# Substitutions in a minibinder against UPF0291 protein Ccel_0587

The target was the bacterial UPF0291 protein Ccel_0587.

Target sequence: MEKSRIERLNELAKKAKSGSLTSSELAERDKLRKEYIEAFRANLKATLDNTVIVDADGNRKSLRKDN

Starting binder sequence: NHDAGKKNFTVERPFHPLGLDFTQRVPVRAKSSAEVNRKVKRLERVFEEAIRLLAAQIAAADQEPPAPNGENRMEQILRRVTRTLLRRIERVLN

Folding the sequences together gives this model.
Amino acid sequence: MEKSRIERLNELAKKAKSGSLTSSELAERDKLRKEYIEAFRANLKATLDNTVIVDADGNRKSLRKDN
Amino acid sequence: NHDAGKKNFTVERPFHPLGLDFTQRVPVRAKSSAEVNRKVKRLERVFEEAIRLLAAQIAAADQEPPAPNGENRMEQILRRVTRTLLRRIERVLN
């Protein structure tokens, strides 16, 4: 999710369209794509973990009810 | 919106997917905590669907024209996926 990794992923996508990637560059792109997807997954998990339900009485309850 | 007869559960949540910043209070239409929990389980499935959509959009990006406005491709894809995700979240919680 670092800005430099996102910029590198865009560079590799641009290079792939104007030419071809080396096998090393293909492996790098696949790794960065996986990292980007996992960063999004981690963000969504954090969203659920930090979500709070407020009932009619104003009591705050965590979405993770078993805790 | 339509509050007559519905119970007052609210989801309060900052949401910052990959640099997008918002805070949202969304009423949950539910009669009980058990119904809220069922809606949360559906929300988990919506999140998994959004992850699959992101992966598909990334894989398809090699076949799409470049972003013309200097916006990088990954930010464009994320924005599309996030808008879809937010819309589905509202449908589950309403």

All structures and outcomes here are computational predictions, and none has been tested by experiment.

## I58Q and N72Y

Grafting I58Q and N72Y onto the starting design loosened its predicted grip on the target. In the binder's first helix, I58 had rested against target residues R33, Y36 and I37, while the binder's loop residue N72 had hydrogen-bonded to target N10. The mutant could not be placed reliably on the target. A polar glutamine may suit that largely hydrophobic patch poorly, but the bulky tyrosine could also have been responsible. Neither substitution was kept.

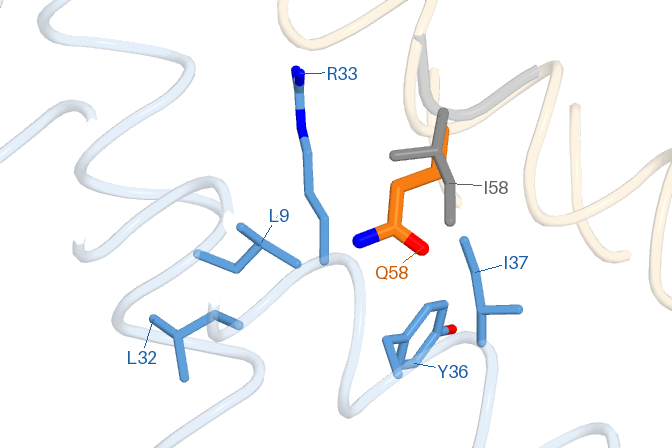
I58Q laid onto the earlier design's pose, with the old side chain in gray, the new one in orange and target residues including R33, Y36 and I37 in blue. The close-ups each come from a single predicted structure, whose polar contacts are dashed; only those that persist from model to model count as bonds in the text.

## T10F

Taken alone, the T10F mutant was predicted to bind about as tightly as the starting design. On the binder's strand, T10 had formed a backbone hydrogen bond with target V54. Phenylalanine bonded to the backbone of target V52 instead and laid its ring against both valines. The added hydrophobic contact brought no clear benefit, perhaps because backbone pairing matters more here, and T10 stayed.

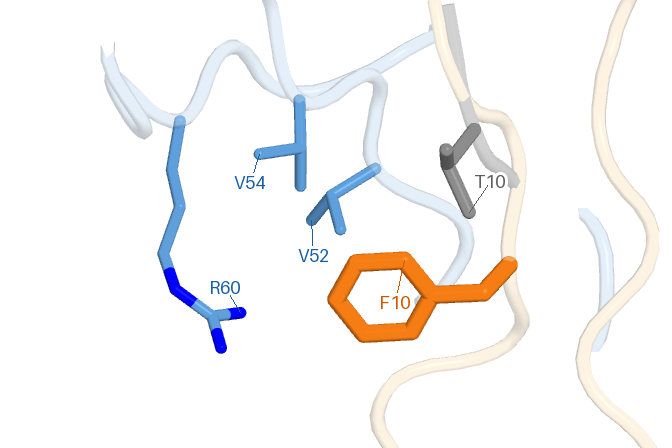
T10F beside target V52, V54 and R60, with the old binder laid onto the new pose.

## H16E and I51N

The thing to know about H16E with I51N is that the pair weakened the modelled interaction. The binder's strand residue H16 had made a backbone hydrogen bond with target N43, and I51, in its first helix, had nestled among target F40, R41 and L44. No dependable pose emerged for the mutant. Burying a polar asparagine beside phenylalanine and leucine is plausibly costly, though its effect could not be separated from that of H16E. Both were dropped.

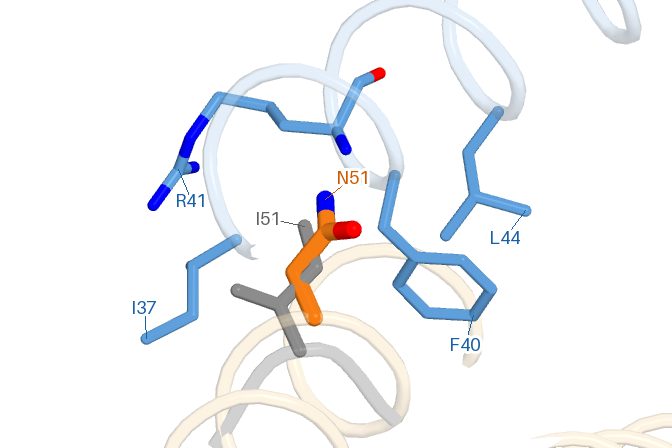
I51N laid onto the earlier design's pose, among target I37, F40, R41 and L44.

## I58Y

With I58Y, computed binding came out weaker than for the starting design. This time the binder's contact with target R33, Y36 and I37 was altered by itself, and the mutant's position on the target became uncertain. Tyrosine offers plenty of hydrophobic surface, so the likelier problem was fitting a large ring into space suited to isoleucine. I58 was retained.

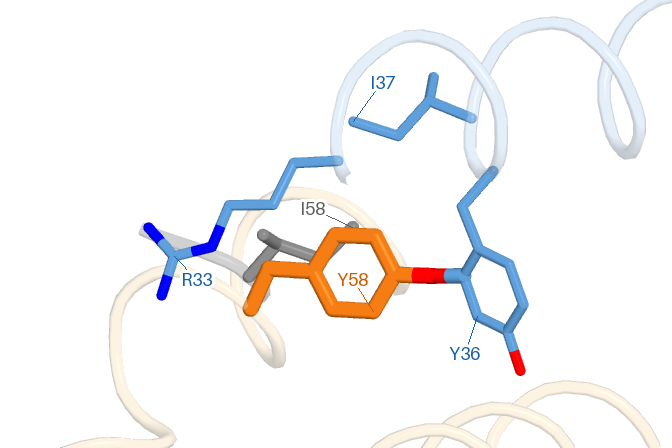
I58Y with target R33, Y36 and I37.

## R13N

Putting R13N into the starting design loosened its predicted hold. On the binder's strand, R13 had leaned against target T47, and the mutant gave no trustworthy pose for comparison. Arginine has a long hydrocarbon stem beneath its charged tip, and the short, polar asparagine may have been unable to replace that surface. The substitution was set aside.

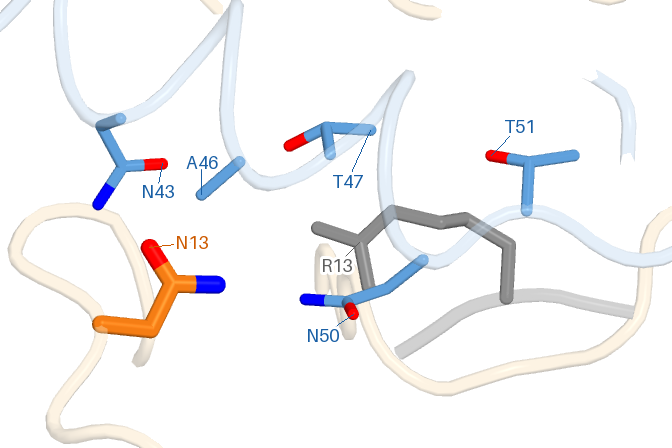
R13N laid onto the earlier design's pose, near target residues including T47, N50 and T51.

## F9H

On its own, F9H was expected to leave the binder less tightly bound than the starting design. The binder's F9 had extended from the strand to cover target I53. Histidine keeps a ring but is smaller and more polar, which probably makes it a poorer partner for isoleucine. That reading rests on the old contact, since the mutant's placement was unclear. F9 remained.

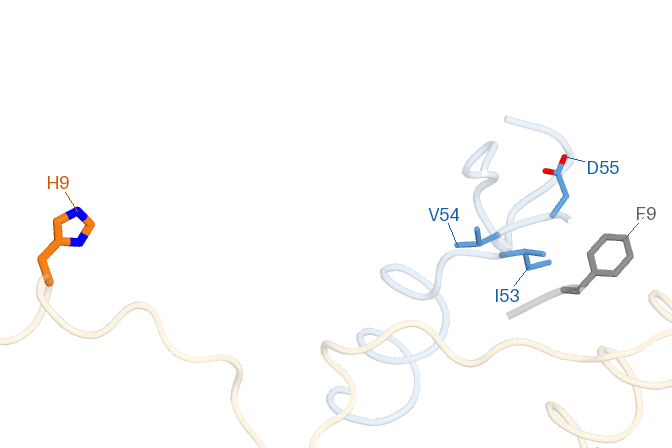
F9H laid onto the earlier design's pose, alongside target I53, V54 and D55.

## L18V

The main point about L18V is that it weakened the predicted interaction. From a binder loop, L18 had reached the target's aromatic residues Y36 and F40. The mutant had no well-defined binding position. Valine is also hydrophobic, but it is shorter and branches closer to the backbone, so reach and shape seem to matter here. Leucine was kept.

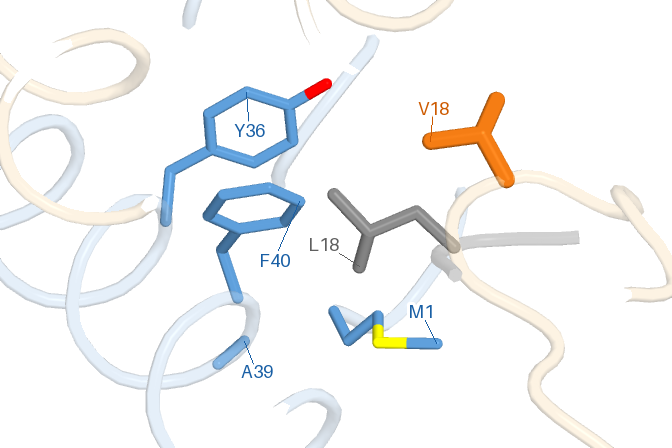
L18V laid onto the earlier design's pose, with target M1, Y36, A39 and F40.

## A55G and E75K

With A55G and E75K, modelled binding came out weaker than for the starting design. A55, in the binder's first helix, had touched target I37, whereas E75, in its second helix, had no consistent partner. The mutant complex was too uncertain to interpret. Glycine removes a methyl group and tends to destabilize helices, but the charge reversal at position 75 could have mattered too. The starting design remained the best design so far.

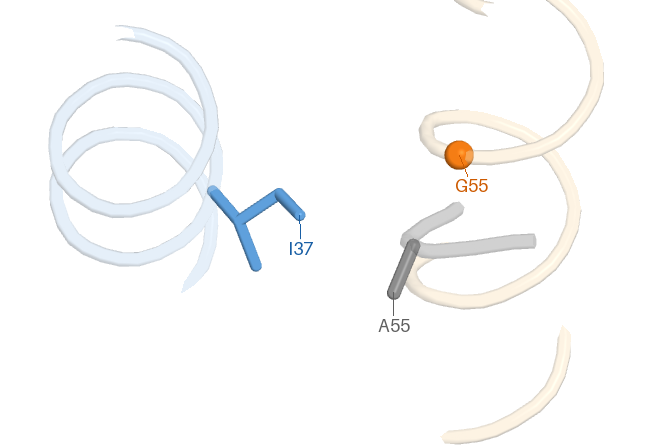
A55G next to target I37.

## N72P

Grafting N72P onto the starting design greatly improved its predicted grip. Proline gave up the binder asparagine's hydrogen bond to target N10 while staying in contact with that residue. Nearby, binder E75 gained a hydrogen bond to the same N10, and farther away binder V11 eased off target T51.

Proline restricts the backbone, so it may have steadied the loop leading into the second helix and positioned that helix against the target. N72P was carried forward.

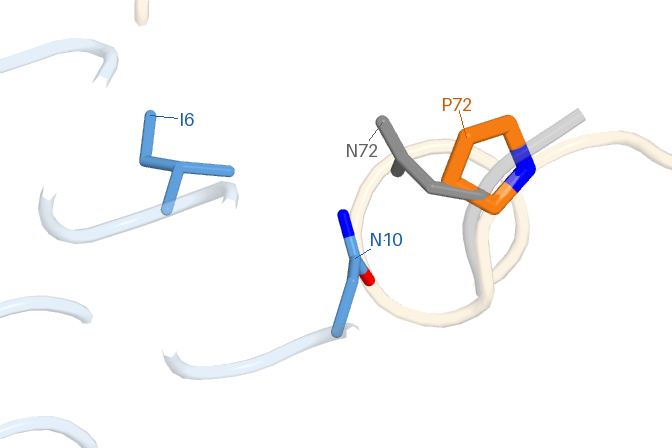
N72P with target I6 and N10.

## V11W and E12M

Taken as a pair, V11W and E12M gave a mutant predicted to bind about as tightly as the best design so far. On the binder's strand, V11 had only grazed target T51, V52 and I53, while tryptophan settled against target T47. Binder E12 had made a backbone hydrogen bond with target V52 and a salt bridge with target R60, and methionine exchanged these for hydrophobic contact with V52. Gains and losses may have cancelled. Neither substitution was adopted.

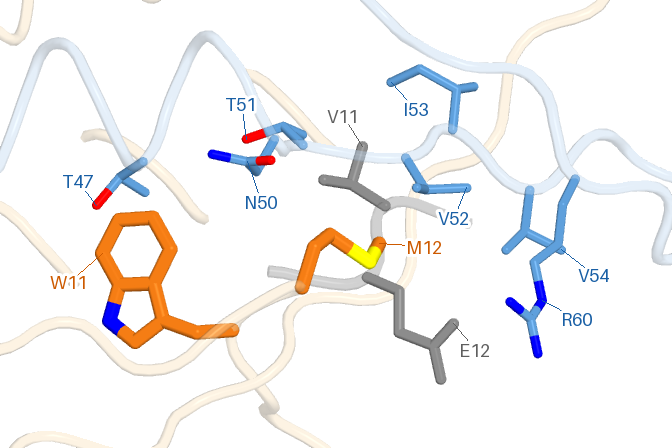
V11W and E12M with target residues including T47, T51, V52 and R60.

## I58V and L78V

The thing to know about I58V with L78V is that together they weakened the computed interaction. Valine at binder position 58 kept the contacts with target R33 and Y36 but no longer reached I37. In the binder's second helix, L78 had met target F40, whereas valine met Y36. Binder P72 and E75 also lost hold of target N10.

The shorter side chains probably filled the interface less well, although neither can be blamed individually. Both were discarded.

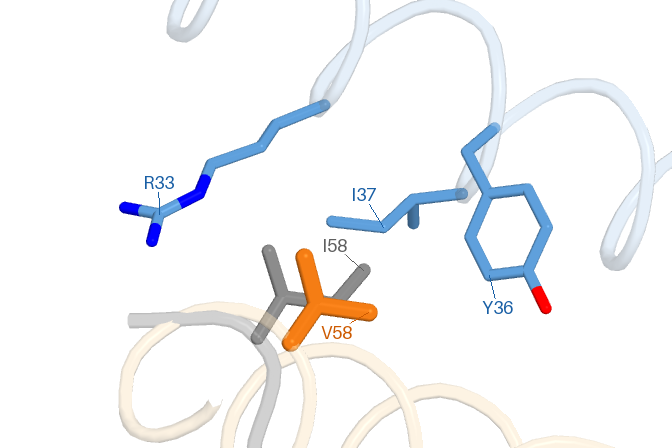
I58V against target R33, Y36 and I37.

## S33L and R73V

With S33L and R73V, predicted binding came out stronger than for the best design so far. In the binder's first helix, S33 had lacked a steady partner, while leucine reached target I53 and K61. In its second helix, valine preserved R73's backbone hydrogen bond to target N10 but lost the contact with target A13. The binder's strand gained as well: E12 touched target V54, and P14 met target N50 and formed a backbone hydrogen bond with target T47.

Leucine's new hydrophobic contact is an appealing explanation, but no mutant isolated it. Both substitutions were carried forward alongside N72P.

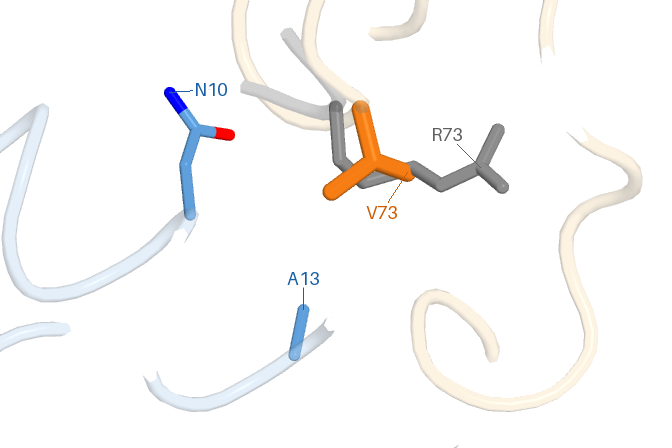
R73V near target N10 and A13.

## E75Q

Adding E75Q to the best design so far left its predicted grip essentially unchanged. Glutamine in the binder's second helix hydrogen-bonded to target N10 just as glutamate had, suggesting that this contact does not need a negative charge. Binder L18 also gained a backbone hydrogen bond to target N43, without evident benefit. E75 stayed.

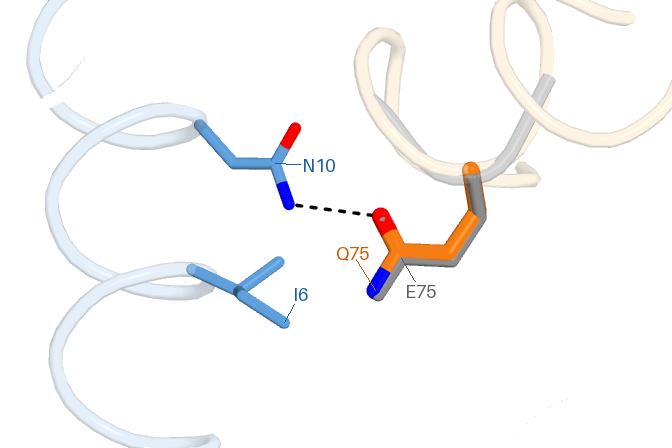
E75Q with target I6 and N10.

## L33I

Taken alone, the L33I mutant was expected to bind about as tightly as the best design so far. From the binder's first helix, isoleucine lay against target I53 and K61, as leucine had. The site appeared to accept either branching pattern in a hydrophobic side chain of this size, and L33 was retained.

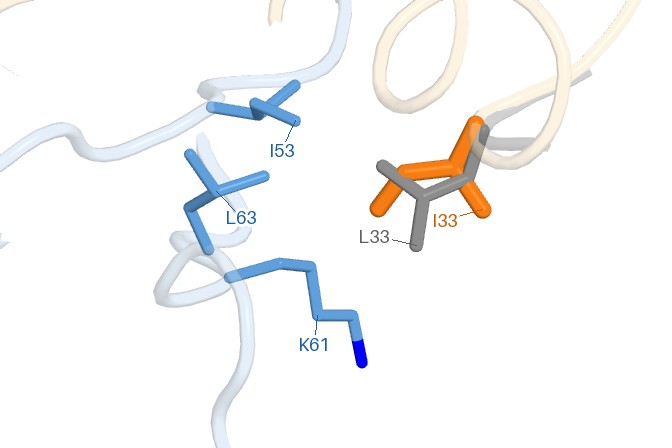
L33I beside target I53, K61 and L63.

## T10L

What T10L did was leave the modelled interaction about where it had been. Leucine maintained the binder strand's backbone hydrogen bond with target V54. Elsewhere, binder V11 regained contact with target T51, while binder N37 lost contact with target L63. Like T10F, this suggested that position 10 works mainly through its backbone. Threonine remained.

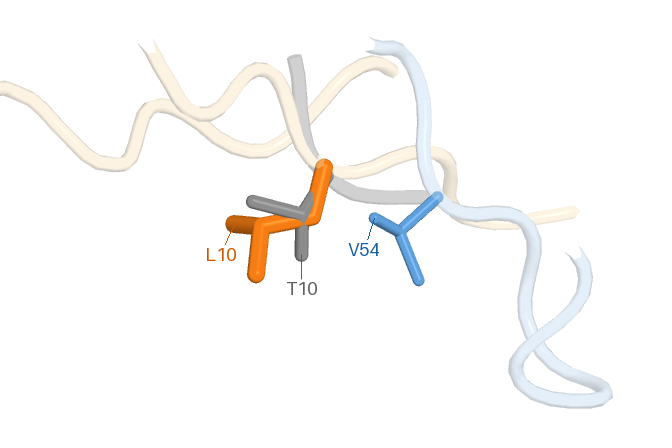
T10L next to target V54.

## P17G

With P17G, computed binding came out stronger than for the best design so far. The binder's loop residue P17 had pressed against target F40, whereas glycine only brushed target N43. Binder R13 meanwhile gained a hydrogen bond to target T51.

The local contacts do not explain the improvement. Glycine's flexibility may have let the neighboring strand settle more comfortably. P17G was carried forward.

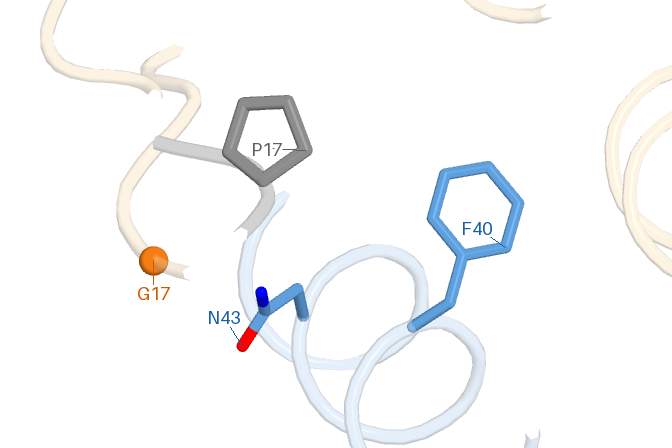
P17G with target F40 and N43.

## R13L

Grafting R13L onto the best design so far improved its predicted grip. Leucine kept the binder strand's contact with target T47 but gave up arginine's hydrogen bond to target T51. Binder F47 also picked up contact with target T47, and binder D62 lost contact with target A16.

Asparagine had fared worse than arginine here, albeit in an earlier design. Both results fit the idea that this position benefits more from nonpolar surface than from charge or hydrogen bonding. R13L was kept.

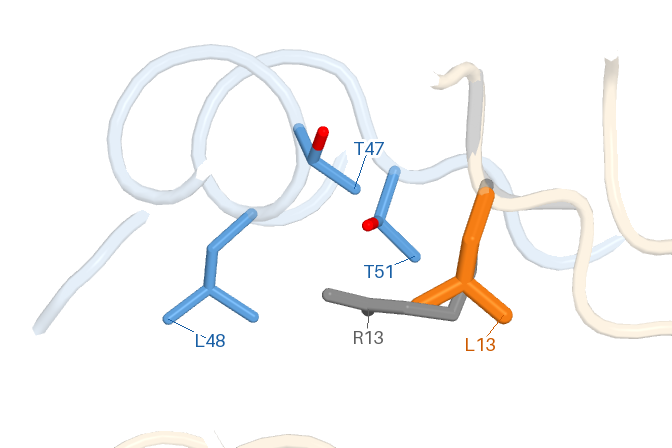
R13L near target T47, L48 and T51.

## K6R

By itself, K6R gave a mutant predicted to bind about as tightly as the best design so far. Neither lysine nor arginine at this binder loop position engaged the target consistently, and the positive charge was preserved, which probably explains the lack of effect. K6 stayed.

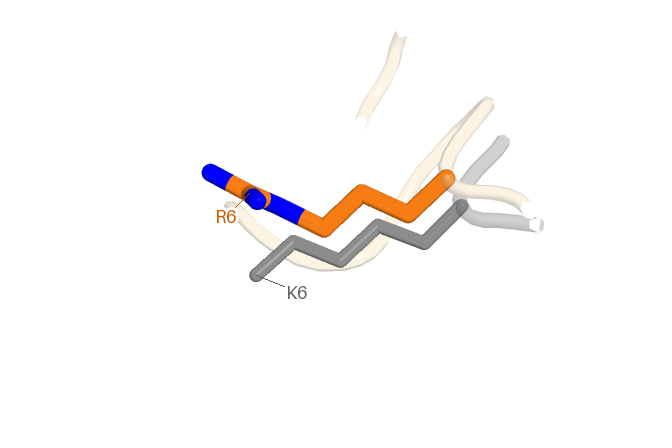
K6R, with no target residue close enough to be drawn.

## The resulting design

The best design overall combined P17G, R13L, S33L, N72P and R73V, and was predicted to bind far better than the starting design, with a confidently modelled interface.

Final binder sequence: NHDAGKKNFTVELPFHGLGLDFTQRVPVRAKSLAEVNRKVKRLERVFEEAIRLLAAQIAAADQEPPAPNGEPVMEQILRRVTRTLLRRIERVLN

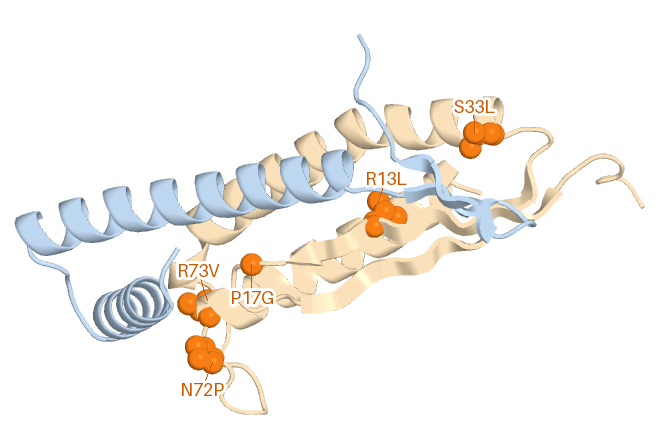
The whole final complex, with the target in pale blue, the binder in pale orange and the side chains that differ from the start as orange spheres.

## What this target wants from a binder

The predictions favor a closely fitted hydrophobic face against the target's helical residues Y36, I37, F40 and L44. The binder supplied it through F15, L18, F47, I51, L54, A55, I58, M74, L78, V81 and L85. At its edges, binder E48 formed a salt bridge with target R41, and binder D62 with target R29 and R33, though neither was varied. Size appeared to matter, since valine at binder position 18 and tyrosine at 58 each weakened predicted binding. Polar or smaller replacements at 51, 55, 58 and 78 also look worth avoiding, but that evidence came only from double mutants.

Along the target's strand, the predictions favor backbone pairing through binder positions 8, 10 and 12, with hydrophobic cover for target I53 from binder F9, V36 and a leucine or isoleucine at 33. Binder position 10 tolerated larger side chains, while histidine at 9 was unfavorable. Beside target T47, binder position 13 did best with leucine and poorly with asparagine.

In the binder's loops, the predictions favor glycine at 17 and proline at 72, the latter followed by backbone hydrogen bonds from 73 and 74 to target N10 and a glutamate or glutamine at 75. Both loop substitutions surrendered a direct interaction yet improved predicted binding, which suggests choosing these residues for how they position their neighbors.